# Mutating a minibinder against an Acinetobacter Sel1 repeat protein

The target is a Sel1 repeat protein from Acinetobacter.

Target sequence: MIKYVIKMISSALLHSSNEEMQGMHSLILEANKNYVQGEYFEHLAIQHHQEFLLHHADSQTDPSNIDCRNAIWSFLNAALRGHKEAQYKLGICYLNGELGLERNFSLAELWLKKAADQGYAPANNALIHAYEKIVFS

Starting binder: MSDEFERLRREFKEKVEKYERMLYEAAKNGTLNEETVEAAFEELDNIYRKILRLLPSLDDEELDELLDLADMYMDLIGIYEAFKNR

Predicted complex (target, then binder):
Amino acid sequence: MIKYVIKMISSALLHSSNEEMQGMHSLILEANKNYVQGEYFEHLAIQHHQEFLLHHADSQTDPSNIDCRNAIWSFLNAALRGHKEAQYKLGICYLNGELGLERNFSLAELWLKKAADQGYAPANNALIHAYEKIVFS
Amino acid sequence: MSDEFERLRREFKEKVEKYERMLYEAAKNGTLNEETVEAAFEELDNIYRKILRLLPSLDDEELDELLDLADMYMDLIGIYEAFKNR
């Protein structure tokens, strides 16, 4: 991990000015951190929801709702920084109404297109399948 | 339009700053209350979702400001987690 990060920093410094490379590098690192954090909260949401289902007889609020909200915020932070996998994730969540989001095709399409424009094939496939459902319904 | 975005952006920022002060005061006094803090995060989330409905119409400067708001929310979570684990 550390060697990979050092290699990325060294490569960036070879190709741009110090200020531009520091800004670009910081953006990339922060986006990756937020994406990994989103996956962490998504995992917690699944775990806490399963625990809630086992013990919900007490009329307790499902604690996974907080984890879902934190996952979405983490993915959003990454997606706004251009992280293509995060953009795909948000697109899917808006498409299907996952992680506490309402289904919203307009926002789903926006995020999926951003990921597809970066060459992320799963996003393009998701768009194709979503359009096919509209045409045949 | 940018007027609606600016209004929501200002509301979000003011609430984040208010809730940041609330967290520091509650931590200082030992009165941190999970239910109250959760209500604050839910309110901020609701405001931000209204801003996100404007996303297709935002320009690059407004997108940068949108990212700044997301950072403020995550910073607030970090502050709460630091105080909760003390």

All structures and binding outcomes here are computational predictions, and none has been measured.

## Trial 1: Ile12, Tyr56 and Gly70

The binder receives isoleucine in place of Phe12, tyrosine in place of Pro56 and glycine in place of Ala70, and predicted affinity falls sharply. Originally, helical Phe12 and Ala70 rest against target Trp73, while loop residue Pro56 meets target Leu110. The mutant cannot be placed reliably, so contacts cannot identify the cause. The starting design remains the running best, on which each trial builds.

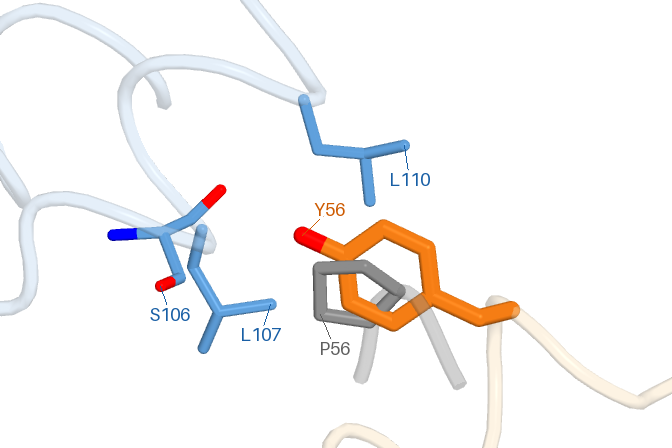
Tyrosine (orange) in place of binder Pro56 (gray), with target Ser106, Leu107 and Leu110 (blue). Each close-up shows one of several predicted models, with close polar atoms joined by dashes; a bond that most other predictions lack is treated as absent in the text.

## Trial 2: Trp45

With tryptophan in place of Asp45 in binder helix 2, predicted binding is greatly reduced. Aspartate lies against target Arg69 and hydrogen-bonds to target Trp73. Tryptophan reaches target Ile72 and Leu101 but gives up that bond, and binder Arg49 loses its hydrogen bond to the target's Gly100 backbone. Here the added packing apparently fails to repay those losses.

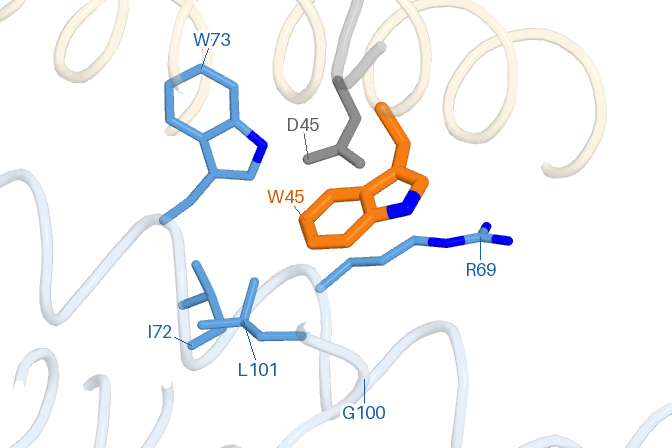
Tryptophan in place of binder Asp45, with target Arg69, Ile72, Trp73 and Leu101.

## Trial 3: Leu41, Trp45 and Gln73

This binder combines leucine in place of Phe41, tryptophan in place of Asp45 and glutamine in place of Tyr73. Predicted affinity falls steeply. All three new side chains touch target Trp73, but the binder shifts and its hydrogen bonds to target Arg69 and Gly100 disappear. Surrounding the target's ring seems insufficient.

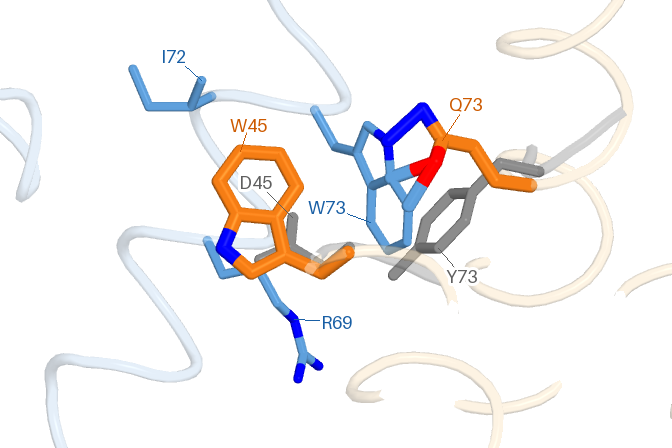
Tryptophan and glutamine in place of binder Asp45 and Tyr73, near target Arg69, Ile72 and Trp73, with the old binder overlaid on the new pose.

## Trial 4: Gln74

Glutamine in place of Met74, in binder helix 3, reduces predicted binding. Methionine nestles against target Trp73, whereas glutamine only brushes that ring and nearby polar residues. The mutation probably surrenders hydrophobic contact without securing a hydrogen bond in return.

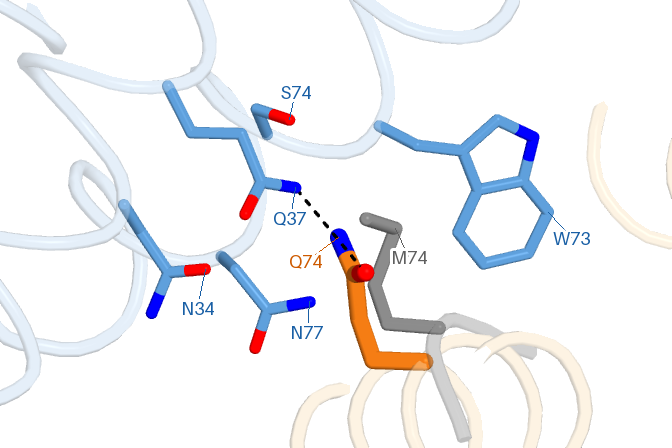
Glutamine in place of binder Met74, with target Gln37, Trp73 and Asn77.

## Trial 5: Phe38

Putting phenylalanine in place of Glu38 in binder helix 2 causes a large fall in predicted affinity. Both side chains touch target Ile66, but only glutamate can form the salt bridge to target Arg69. Losing this charge pair is a likely cause, although binder Asp45 also loses its hydrogen bond to target Trp73.

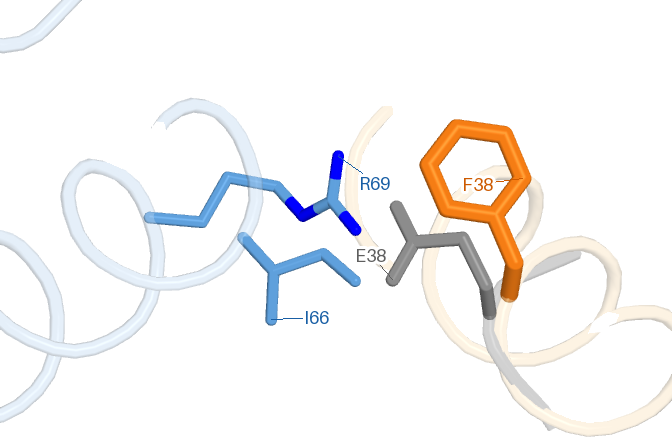
Phenylalanine in place of binder Glu38, near target Ile66 and Arg69, with the old binder overlaid on the new pose.

## Trial 6: Leu41

With leucine in place of Phe41 in binder helix 2, predicted affinity falls. Either residue merely grazes target Arg69, so direct contacts explain little. Hydrogen bonds to target Gly100 and Asn77 vanish elsewhere, suggesting an indirect effect on how the helices sit.

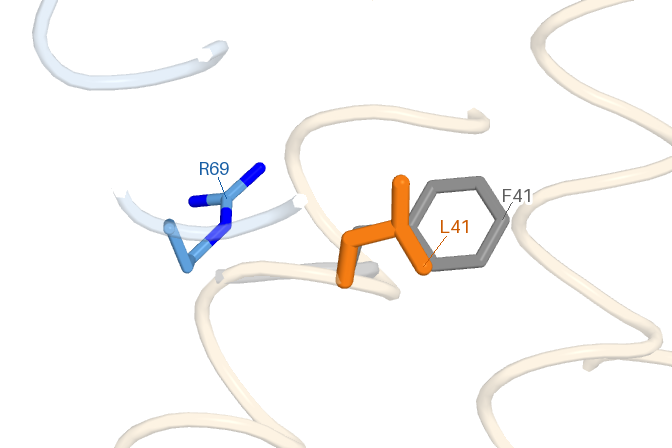
Leucine in place of binder Phe41, near target Arg69, with the old binder overlaid on the new pose.

## Trial 7: His41 and Ser71

The binder takes histidine in place of Phe41 and serine in place of Asp71, and predicted binding is strongly reduced. In a shifted pose, histidine hydrogen-bonds to target Arg69, and serine to target Asn77 and Arg81. These bonds may be poor compensation for aspartate's salt bridge to Arg81, though neither mutation is tested alone.

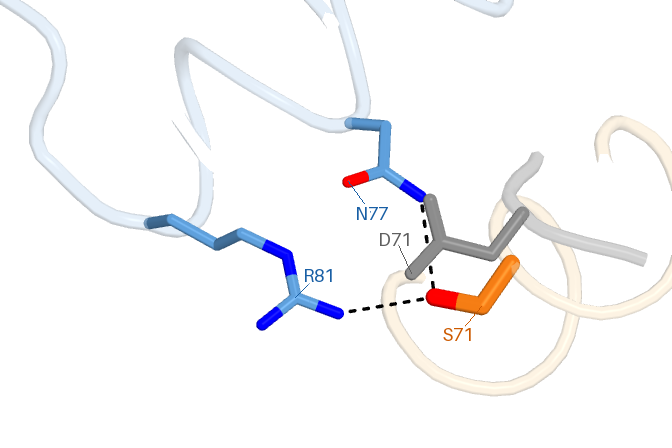
Serine in place of binder Asp71, near target Asn77 and Arg81, with the old binder overlaid on the new pose.

## Trial 8: Leu70 and Glu71

Binder helix 3 receives leucine in place of Ala70 and glutamate in place of Asp71. Predicted affinity drops sharply. The original pair engages target Trp73, Asn77 and Arg81. Longer side chains might upset that fit even with the charge preserved, but there is no trustworthy model of the complex to check.

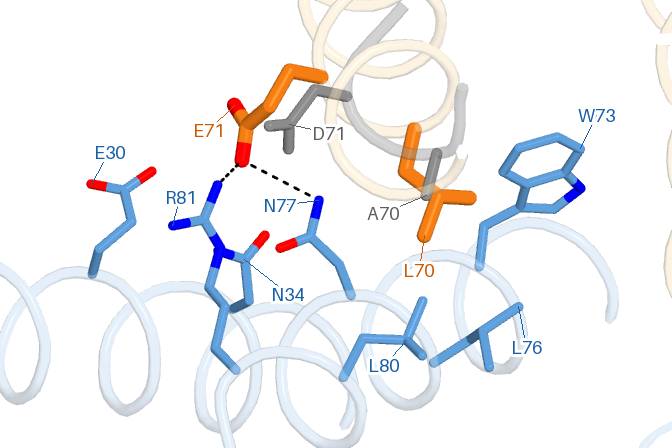
Leucine and glutamate in place of binder Ala70 and Asp71, with target Trp73, Asn77 and Arg81.

## Trial 9: Ala67, Thr71 and Trp73

Alanine in place of Leu67, threonine in place of Asp71 and tryptophan in place of Tyr73, all in binder helix 3, greatly reduce predicted binding. The old residues supply packing against target Leu80, the salt bridge to target Arg81 and a hydrogen bond to target Arg69. The new arrangement is too uncertain to interpret.

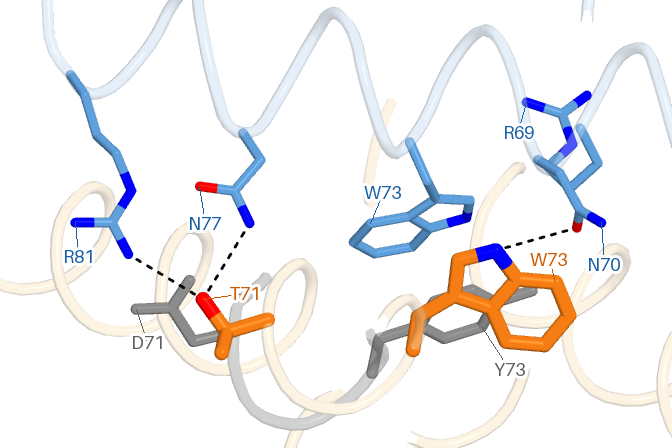
Tryptophan and threonine in place of binder Tyr73 and Asp71, with target Arg69, Trp73 and Arg81.

## Trial 10: Leu48

With leucine in place of Tyr48 in binder helix 2, predicted binding is improved. Tyrosine contacts target Trp73 and Leu76, while leucine keeps only Trp73. Binder Leu52 now reaches that ring as binder Phe12 leaves it, so the smaller hydrophobic residue may let the helix settle more comfortably. Leu48 is carried forward in the running best.

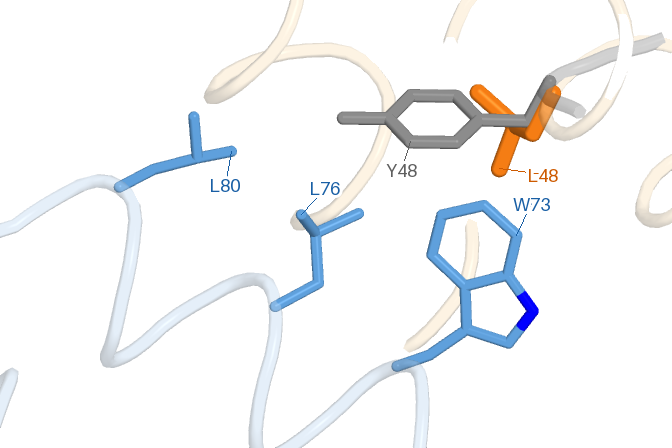
Leucine in place of binder Tyr48, with target Trp73, Leu76 and Leu80.

## Trial 11: Ile41, Val60 and Ile63

The binder now gets isoleucine in place of Phe41, valine in place of Asp60 and isoleucine in place of Leu63. Predicted affinity falls far below the running best. Ile41 and Ile63 firm up faint contacts with target Arg69 and Met1 respectively, while Val60 hardly engages. Binder Tyr73 loses its hydrogen bond to Arg69, which may contribute.

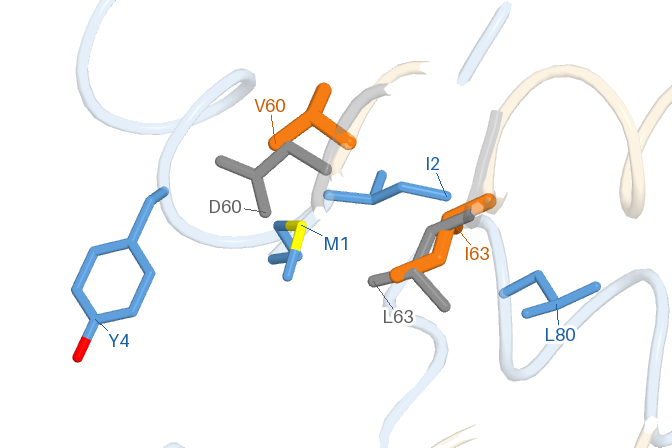
Isoleucine and valine in place of binder Leu63 and Asp60, with target Met1, Ile2 and Leu80.

## Trial 12: Ile58, Leu70 and Gln74

Giving the binder isoleucine in place of Leu58, leucine in place of Ala70 and glutamine in place of Met74 reduces predicted binding. Position 58 still has no lasting contact, Leu70 adds packing, and Gln74 hydrogen-bonds to target Asn34, Ser74 and Asn77. However, the binder's loop loses contacts with target Leu107 and Leu110, and binder Asp71 approaches the like-charged target Glu30. These costs plausibly outweigh the gains.

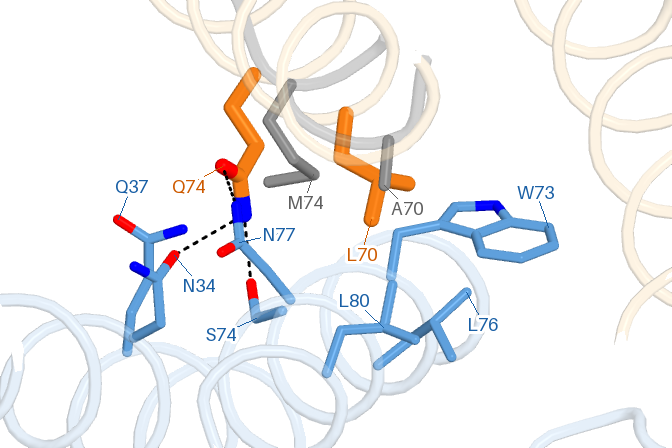
Glutamine and leucine in place of binder Met74 and Ala70, with target Asn34, Trp73, Ser74 and Asn77.

## Trial 13: Tyr45 and Glu67

With tyrosine in place of Asp45 and glutamate in place of Leu67, the binder's predicted affinity falls steeply. The pose moves, position 45 lets go of target Trp73, and position 67 lets go of target Arg81. Glutamate remains against target Leu80, probably an unfavorable setting for a charge, though either mutation could be responsible.

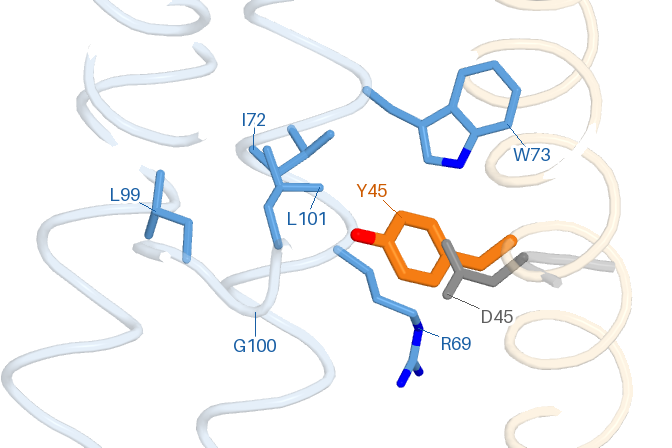
Tyrosine in place of binder Asp45, with target Arg69, Ile72 and Trp73.

## Trial 14: Glu55

Glutamate in place of Leu55, in the binder's loop, greatly reduces predicted binding. It keeps leucine's contacts with target Leu107, Leu110 and Trp111, and even adds a hydrogen bond to Trp111. The likely penalty is stripping water from a carboxylate on a hydrophobic patch, a cost that one hydrogen bond seldom covers.

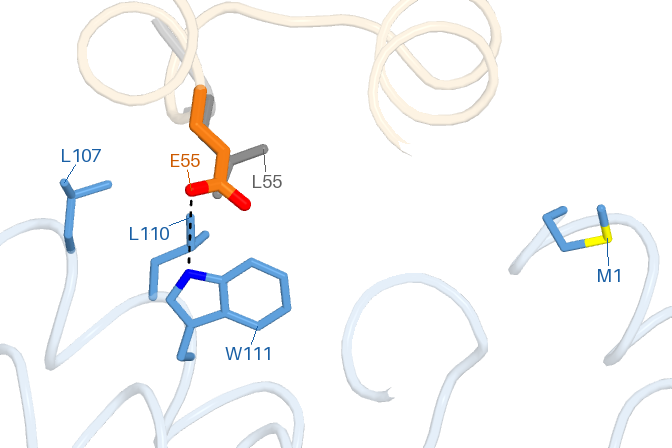
Glutamate in place of binder Leu55, with target Leu107, Leu110 and Trp111.

## Trial 15: Trp45, Lys49 and Asn52

Binder helix 2 takes tryptophan in place of Asp45, lysine in place of Arg49 and asparagine in place of Leu52. Predicted affinity rises, and all three join the running best. Trp45 trades aspartate's hydrogen bond for packing across target Arg69, Ile72, Trp73 and Leu101. Lys49 drops the bond to target Gly100, while Asn52 leaves target Trp73 and Leu76 to hydrogen-bond with target Tyr94.

Trp45 alone sharply reduces predicted binding in trial 2, so its effect appears to depend on its neighbors, now including Leu48. No single mutation can take the credit.

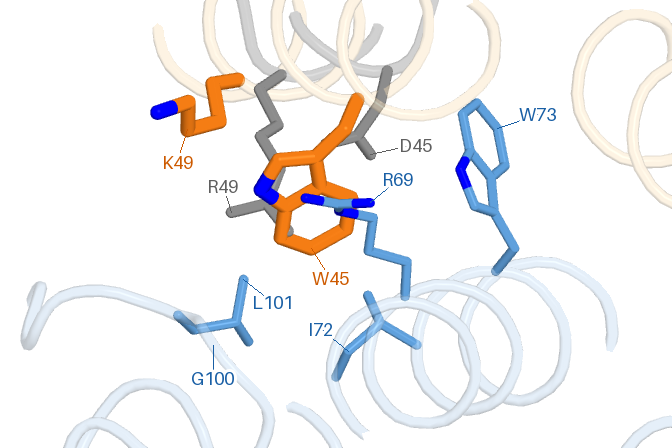
Tryptophan and lysine in place of binder Asp45 and Arg49, with target Arg69, Trp73, Gly100 and Leu101.

## Trial 16: Asp42 and Gly69

When the binder has aspartate in place of Glu42 and glycine in place of Leu69, predicted binding is reduced. Position 42 adds a salt bridge to its existing contact with target Arg69, and position 69 loses only a glancing touch on target Trp73. These contacts do not explain the fall, but flexible glycine may destabilize helix 3.

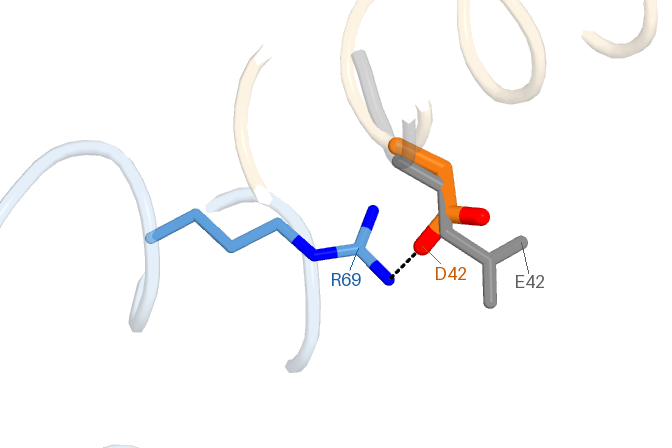
Aspartate in place of binder Glu42, with target Arg69.

## Trial 17: Pro58 and Gln74

With proline in place of Leu58 and glutamine in place of Met74, the binder's predicted affinity rises, and both mutations are kept. The binder repositions, and loop position 58, previously unengaged, meets target Leu107 and Leu110 as binder Leu55 and Pro56 lose contacts. Gln74 exchanges methionine's packing for a hydrogen bond to target Gln37. Since predicted binding falls with Gln74 in trials 4 and 12, its value probably depends on context.

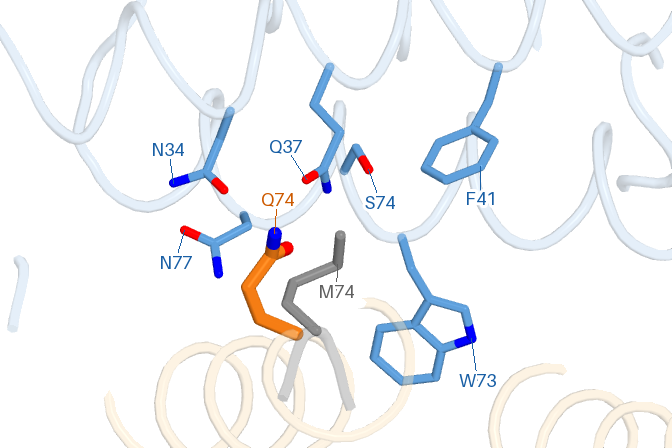
Glutamine in place of binder Met74, with target Gln37, Trp73 and Ser74.

## The overall best design

The design from trial 17 carries Trp45, Leu48, Lys49, Asn52, Pro58 and Gln74. Its interface is confidently modelled, and its predicted binding is greatly improved over the start.

Final binder: MSDEFERLRREFKEKVEKYERMLYEAAKNGTLNEETVEAAFEELWNILKKINRLLPSPDDEELDELLDLADMYQDLIGIYEAFKNR

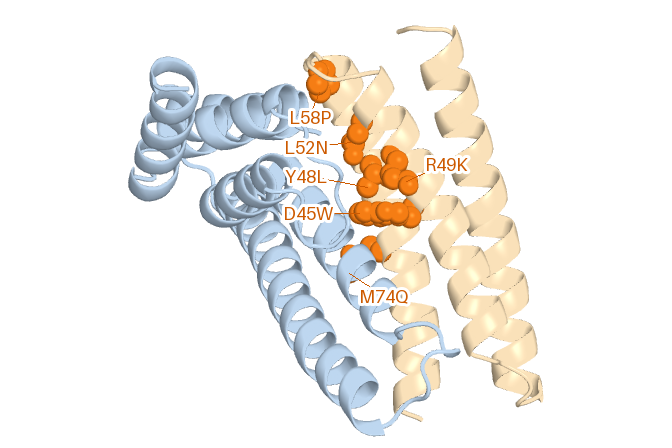
The final complex, with the target pale blue, the binder pale orange and side chains that differ from the start as orange spheres.

## What this target wants from a binder

The predictions favor hydrophobic packing around target Trp73, supplied by binder Phe12, Trp45, Leu48, Tyr73 and the small Ala70. Acidic residues flank this center, with binder Glu38 pairing with target Arg69 and binder Asp71 with target Arg81. Nonpolar side chains also suit binder position 67, against target Leu80, and loop positions 55 and 58, which meet target Leu107 and Leu110 in different poses. Binder Asn52 and Gln74 offer neutral amides to target Tyr94 and Gln37.

The predictions argue against removing those acids, putting charge on hydrophobic patches or replacing binder Phe41, and more tentatively against glycine in helix 3. They favor Trp45 and Gln74 only in combination with other mutations, so a residue is best judged together with its surroundings.